Nanobody variants against a bacterial DUF1858 domain-containing protein

The target is a bacterial DUF1858 domain-containing protein, or possibly one domain of it: MENSGAVTEAETTTETKPQFTGQTTVGEALRIHPEAGLVLASFHLGGCSHCGINEIETLEQICMGYGVPLDALLASMNALLED

The starting binder is a nanobody (VHH) of 126 residues: EVQLVESGGGLVQPGGSLRLSCAASGRTSSILYMAWYRQAPGKGRELVAGINSLGTTAYADSVKGRFTISRDNAKNTLYLQMNSLRPEDTAVYYCVARAPVGRDEGGGPVLLKSYWGQGTLVTVSS

Co-folded model of the target and the binder:
Amino acid sequence: MENSGAVTEAETTTETKPQFTGQTTVGEALRIHPEAGLVLASFHLGGCSHCGINEIETLEQICMGYGVPLDALLASMNALLED
Amino acid sequence: EVQLVESGGGLVQPGGSLRLSCAASGRTSSILYMAWYRQAPGKGRELVAGINSLGTTAYADSVKGRFTISRDNAKNTLYLQMNSLRPEDTAVYYCVARAPVGRDEGGGPVLLKSYWGQGTLVTVSS
């Protein structure tokens, strides 16, 4: 059976782990790693019922809105995936 | 470089309480946040609770209302108060600290490094 390998379609390799990017939404980040919300909160980007942050916004969008360097946030979040 | 030492594990009856401690030493001023993980026999590691330097906490659903994470920044010590313990809480509990490795504000990227303790065993059994 040749169609047991769905790996030949959209995915290039199984060694490539999911990574956080500026286009990752907050909701996607929370599903990728259980600590993602804590990292966001450490940069003052989460846990705020009055801040208007919602799960549809991308990490780039919230960083721009709050003046947080996107590179620093992404480095911190992607380090979680090395565990 | 950060070193973590867990303590406080032991044998406790169901419904009992236990308090875990994790003493951090080394470059502790750079720690962004700390967390407790646990690994039960035959299962993968799972997040139990985390806390950052601002006091923001996160808990796994299975422990909400029973466990309380706290941190004494002056002592660089992380605590986990575990109440209403159940047999399914039996696991090795690990402390983790996540800290940027960049030392200077020279414009280089900030990398987050993870430091793990050796674990402390909690057994909940009659």

The site takes in the target's helical residues E35, L38, V39, A41, S42, F43, A72, A75, S76, A79 and L80, along with loop residues H33, P34, H44, G67, V68, P69 and D83. Every structure and every verdict on binding here comes from computation, not experiment.

Residues are numbered sequentially along each chain, without an antibody numbering scheme, and CDR1, CDR2 and CDR3 are the binder's variable loops. Each round makes one swap in the baseline, the best design so far.

What does R98A do in CDR3? The starting design has no reliable placement on the target, so the arginine's partners are unknown. By the model, the alanine variant is less likely to bind. Its placement is also uncertain, leaving no contacts to explain the result, and R98 stays.

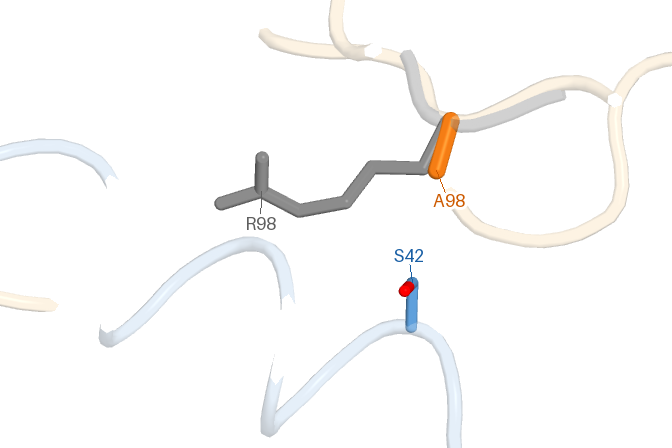
R98A near target S42, with the old binder laid onto the new pose, the old side chain gray, the new one orange and target residues blue. In every panel, a dashed line is a polar contact in that particular model; some don't hold up in repeat predictions, and the text doesn't count them.

How does G50N fare in CDR2? The glycine has no contacts that can be trusted. The swap lowers the predicted chance of binding and is dropped. Asparagine adds bulk and restricts the backbone, but without a settled complex the cause remains open.

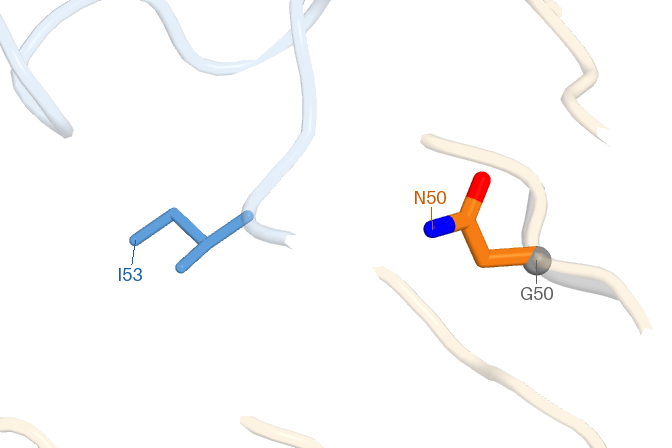
G50N and target I53, with the old binder laid onto the new pose.

What happens when Y33F removes a hydroxyl from CDR1? What the tyrosine touches is unclear. The model rates this variant less likely to bind, so the baseline holds. The phenylalanine has no dependable contacts from which to draw a reason.

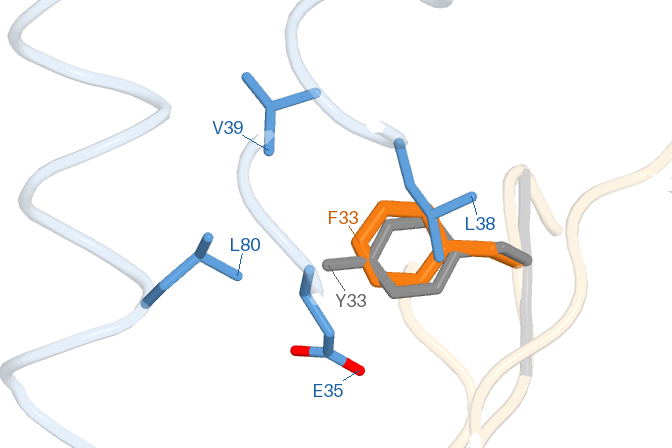
Y33F with target E35, L38, V39 and L80, the old binder overlaid on the new pose.

What comes of L112Y in CDR3? The leucine cannot be assigned a target partner. Binding becomes less likely in the model, and L112 is retained. The binder's position is still unresolved, so the decline has no structural explanation.

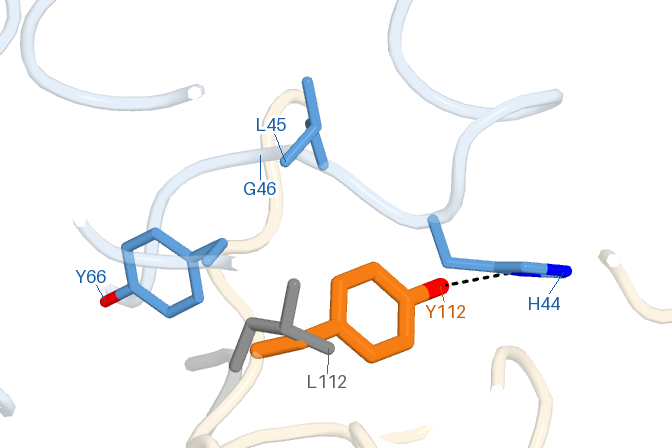
L112Y with target H44, L45, G46 and Y66, the old binder overlaid on the new pose.

And what of S114N, further along CDR3? The serine's contacts are likewise unknown. With asparagine, the design is predicted to be less likely to bind and is set aside. Again, no trustworthy arrangement emerges to show why.

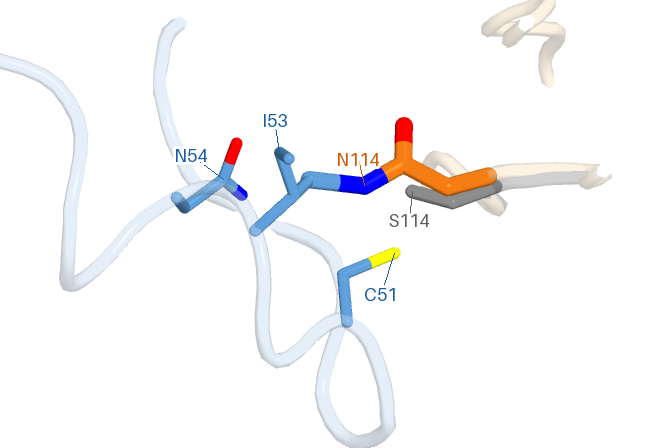
S114N near target C51, I53 and N54, with the old binder superimposed on the new pose.

How does I51L affect CDR2? The isoleucine has no established contact. The computed likelihood of binding stays about the same, and I51 remains. Leucine only grazes target L38, which suggests that this side chain contributes little to the interface.

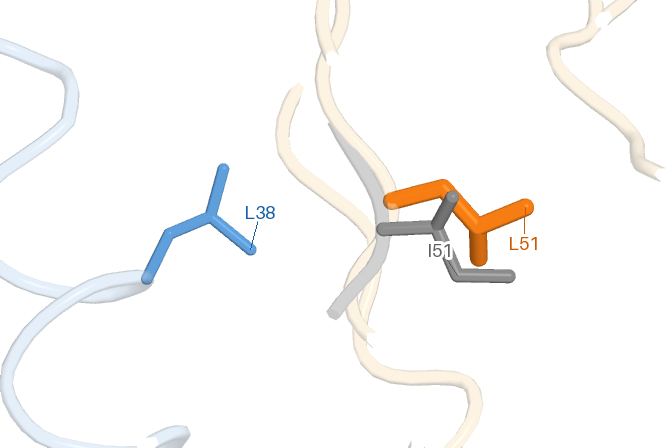
I51L beside target L38.

What does Y33I do in CDR1? The baseline's tyrosine still has no known partners. By the model, this variant is far more likely to bind, and it becomes the baseline. The binder now has a defined placement, with I33 resting against target L38 and V39. A compact, branched side chain probably fits this hydrophobic helical patch better than an aromatic ring. Shape seems to matter, since merely removing the hydroxyl with Y33F does not help.

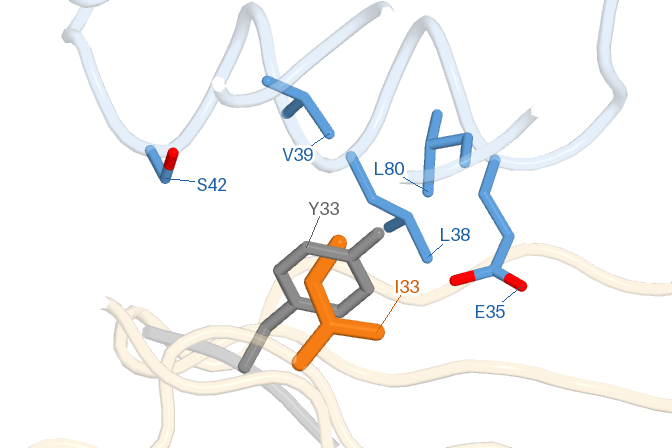
Y33I among target E35, L38, V39, S42 and L80.

What follows from T56M in CDR2? The threonine lies against target L38 and A41. Methionine makes predicted binding less likely and is not kept. It touches target A41 and G47 but leaves L38, while binder L54 loses target S42 and binder L112 loses target A79. The longer chain may nudge the whole binder out of position.

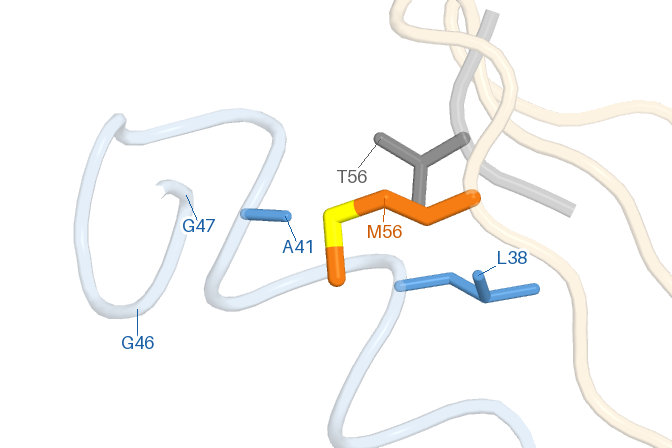
T56M with target L38, A41, G46 and G47.

How does L111G play out in CDR3? The leucine makes no consistent contact with the target. The modelled chance of binding rises sharply, and the swap joins Y33I in the baseline. The G111 backbone hydrogen-bonds to target S76. Binder P109 and V110 now meet target F43 and A72, respectively, and binder N52 gains a hydrogen bond to target S42. Glycine's small size and flexibility probably let the loop settle against the helix.

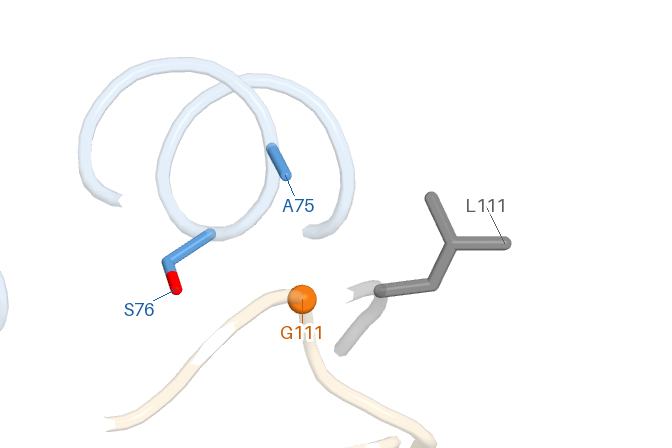
L111G beside target A75 and S76.

What does I33Y do in this setting? The isoleucine sits against target L38 and V39. With tyrosine back, the model finds binding less likely, so I33 stays. The ring reaches both residues and adds packing and a hydrogen bond with target E35, while binder L112 gains target L80. However, binder N52 loses its bond to the L38 backbone, and binder T56 and R98 stop packing against L38 and E35, respectively. The ring seems to make its contacts at its neighbours' expense.

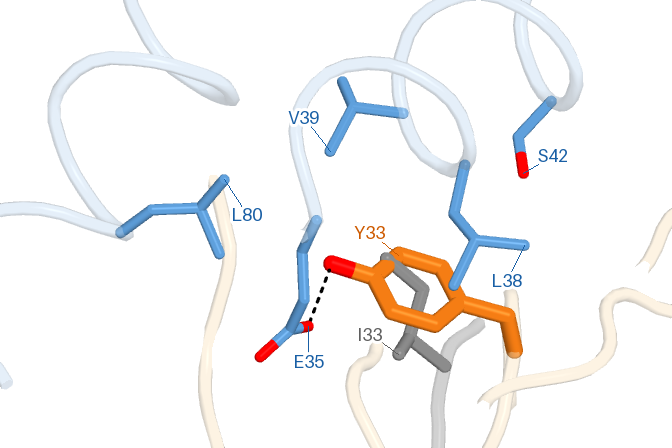
I33Y among target E35, L38, V39, S42 and L80.

What if T56D puts a charge in CDR2? The threonine contacts target L38 and A41. The variant is about as likely to bind, by the model, and the baseline is unchanged. Aspartate keeps only A41, while binder N52 picks up packing against L38. That may compensate, and the contrast with methionine suggests that length matters more here than charge.

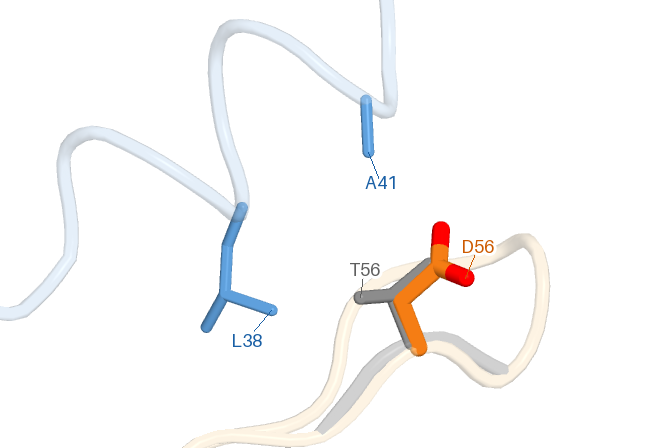
T56D with target L38 and A41, the old binder laid onto the new pose.

Where does G50P lead? The CDR2 glycine just brushes target L38. The model judges the proline variant far less likely to bind, and G50 stays. Proline presses against target E35 and L38, and binder N52 also packs against L38. Yet N52 loses its hydrogen bond to target S42, binder Y37 its packing with target E35, and binder L54 its contact with target H44. A rigid ring with no backbone NH may distort the strand that positions CDR2.

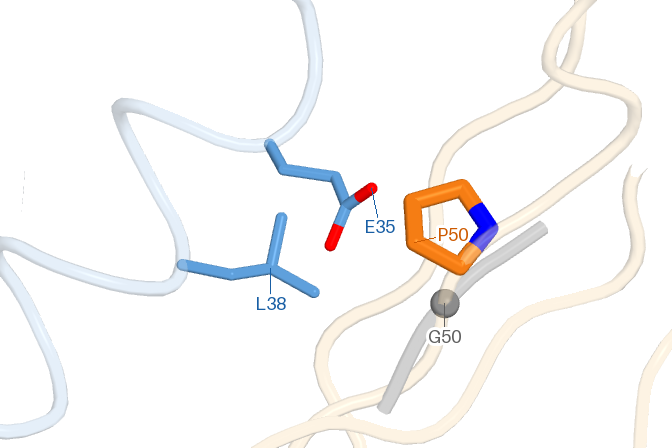
G50P beside target E35 and L38.

What is the effect of N52P in CDR2? The asparagine hydrogen-bonds to the target's L38 backbone and to S42. Predicted binding becomes less likely, so the swap is discarded. Proline trades those bonds for packing against target L38 and A41, both of which binder T56 loses, although binder L112 gains target L80. Nonpolar contact appears to be a poor substitute for the amide's bonds.

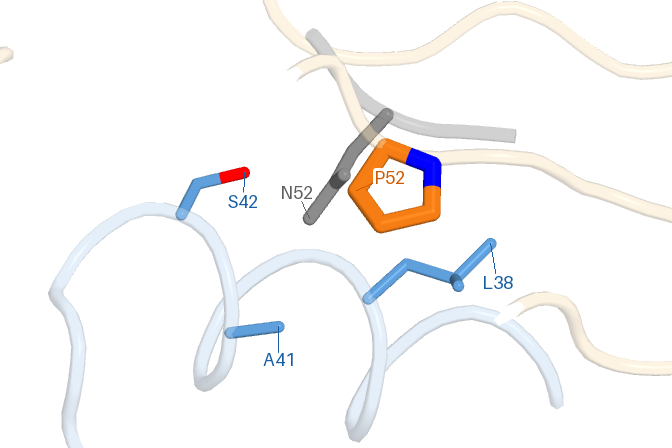
N52P with target L38, A41 and S42.

How does G111S compare in CDR3? The glycine's backbone bonds to target S76. Serine leaves the design less likely to bind in the model, and glycine is retained. S111 bonds to the backbone of target A75 instead, and the contacts that binder N52, P109 and V110 gain with L111G disappear. Taken with leucine, this suggests that even a small side chain disturbs the loop's fit.

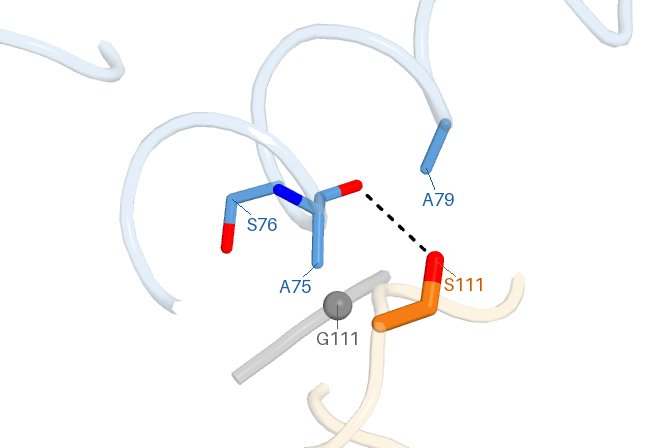
G111S near target A75, S76 and A79.

What does I51T bring to CDR2? The isoleucine has only a glancing contact with target L38. The prediction for binding hardly moves, and the baseline stands. Threonine is just as peripheral, consistent with a position that tolerates leucine as well.

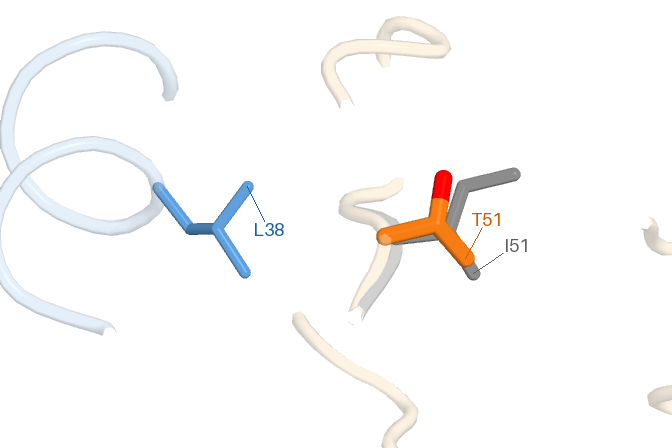
I51T beside target L38.

What happens with N52R? The baseline's asparagine links the target's L38 backbone and S42 through hydrogen bonds. Arginine makes binding far less likely, by the model, and is not adopted. It bonds to S42 and lies against target L38 and A41, but the backbone bond is gone. Binder Y37 shifts its packing from target E35 to H33, and binder L54 and T56 lose target H44 and A41, respectively. The long side chain probably displaces its surroundings, at a cost that a new backbone bond from binder P109 to target S76 does not cover.

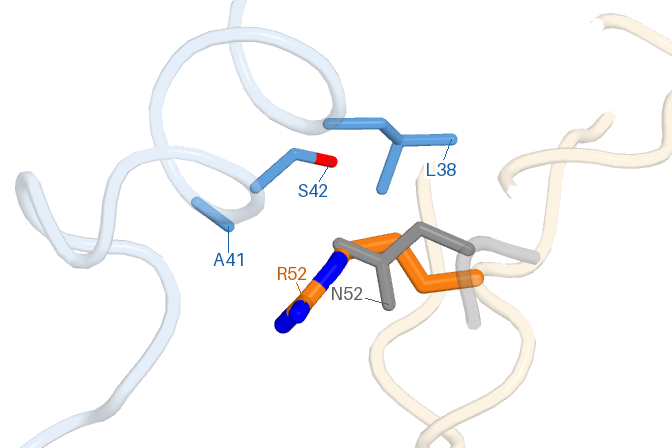
N52R with target L38, A41 and S42.

How does P109F fare in CDR3? The proline rests on target F43. The model sees about the same chance of binding, so P109 stays. Phenylalanine touches target S42 and S76 as well as F43, and the contacts alone do not explain why that wider reach brings no gain.

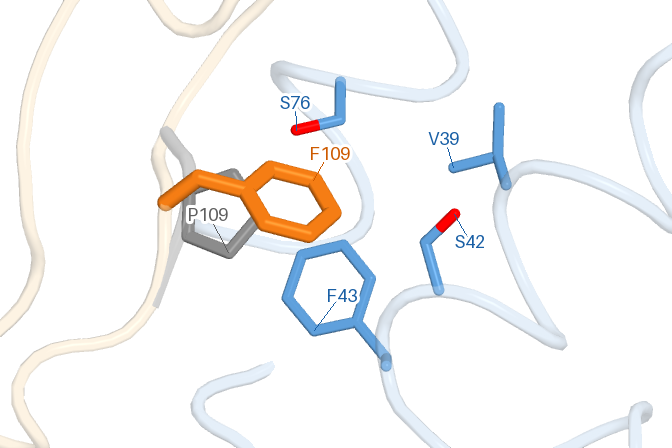
P109F among target V39, S42, F43 and S76.

What comes of G108Y, next door in CDR3? The glycine has no lasting contact with the target. The variant is more likely to bind, according to the model, and becomes the baseline. Tyrosine nestles against target F43, V68 and P69, and the backbone of binder P109 gains a hydrogen bond to target S76. The ring plausibly covers an underused hydrophobic patch and steadies the loop.

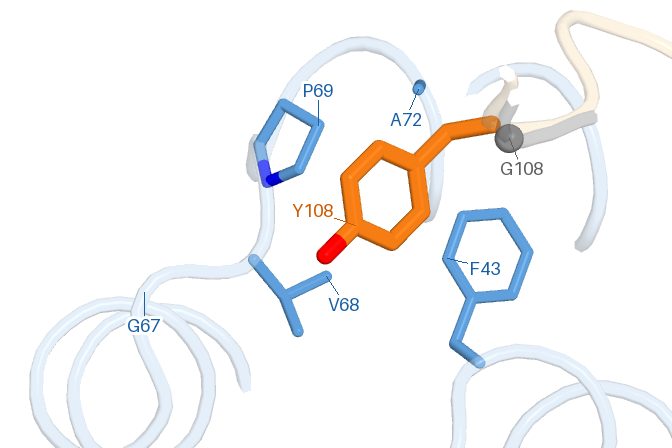
G108Y with target F43, G67, V68, P69 and A72.

What does R98K do in CDR3? The arginine forms salt bridges with target E35 and D83 and packs against E35 and L80. The computed likelihood of binding falls steeply, and R98 is kept. Lysine preserves the salt bridges, and binder S114 gains a hydrogen bond to D83, but the arginine's packing is lost and binder I33 parts from target V39. Charge alone seems insufficient, perhaps because arginine's broad, flat end also fills space between the helices.

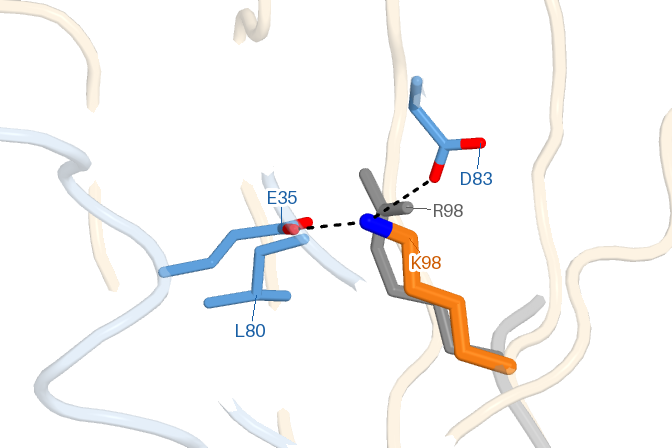
R98K with target E35, L80 and D83.

The best design overall carries Y33I+G108Y+L111G and is far more likely to bind than the start, by the model, with a confidently predicted interface. Its sequence is: EVQLVESGGGLVQPGGSLRLSCAASGRTSSILIMAWYRQAPGKGRELVAGINSLGTTAYADSVKGRFTISRDNAKNTLYLQMNSLRPEDTAVYYCVARAPVGRDEGGYPVGLKSYWGQGTLVTVSS

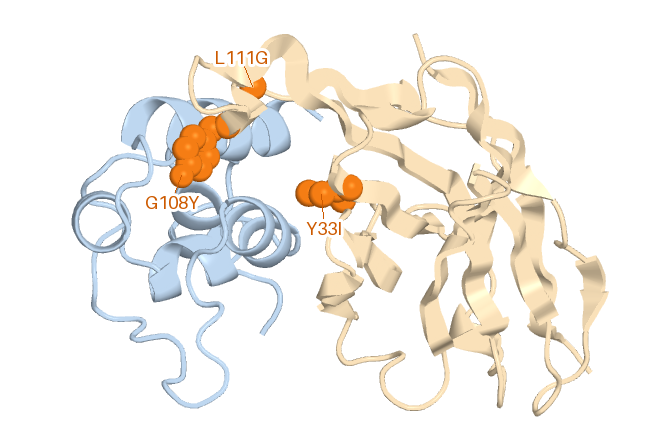
The whole final complex, with the target pale blue, the binder pale orange and the side chains that differ from the start as orange spheres.

What, then, does this target want from a binder? Along the target helix from E35 to F43, the predictions favor compact side chains and well-placed hydrogen bonds. Binder I33 covers target L38 and V39, binder N52 bonds to the L38 backbone and S42, and a short residue at binder position 56, threonine or aspartate, meets target A41. Around them, binder L32, L54 and A58 touch target S42, H44 and L38, respectively. The framework also takes part, with Y37 on target E35, L47 on target P34 and E35, and W116 on target D83, although no swap tests these supporting residues.

In CDR3, the predictions favor arginine at 98 to combine packing with salt bridges to target E35 and D83, tyrosine at 108 to cover target F43, V68 and P69, and glycine at 111 to bring the backbone to target S76. Binder P109, V110 and L112 add nonpolar contact alongside them.

The model tolerates the swaps tried at binder positions 51 and 109. It disfavors aromatic rings at 33, asparagine or proline in place of G50, proline or arginine at 52, methionine at 56, lysine at 98, and leucine or serine at 111. R98A, L112Y and S114N also fare worse, though only in a binder with no settled placement. Overall, the predictions favor side chains that fit while leaving their neighbours' contacts intact.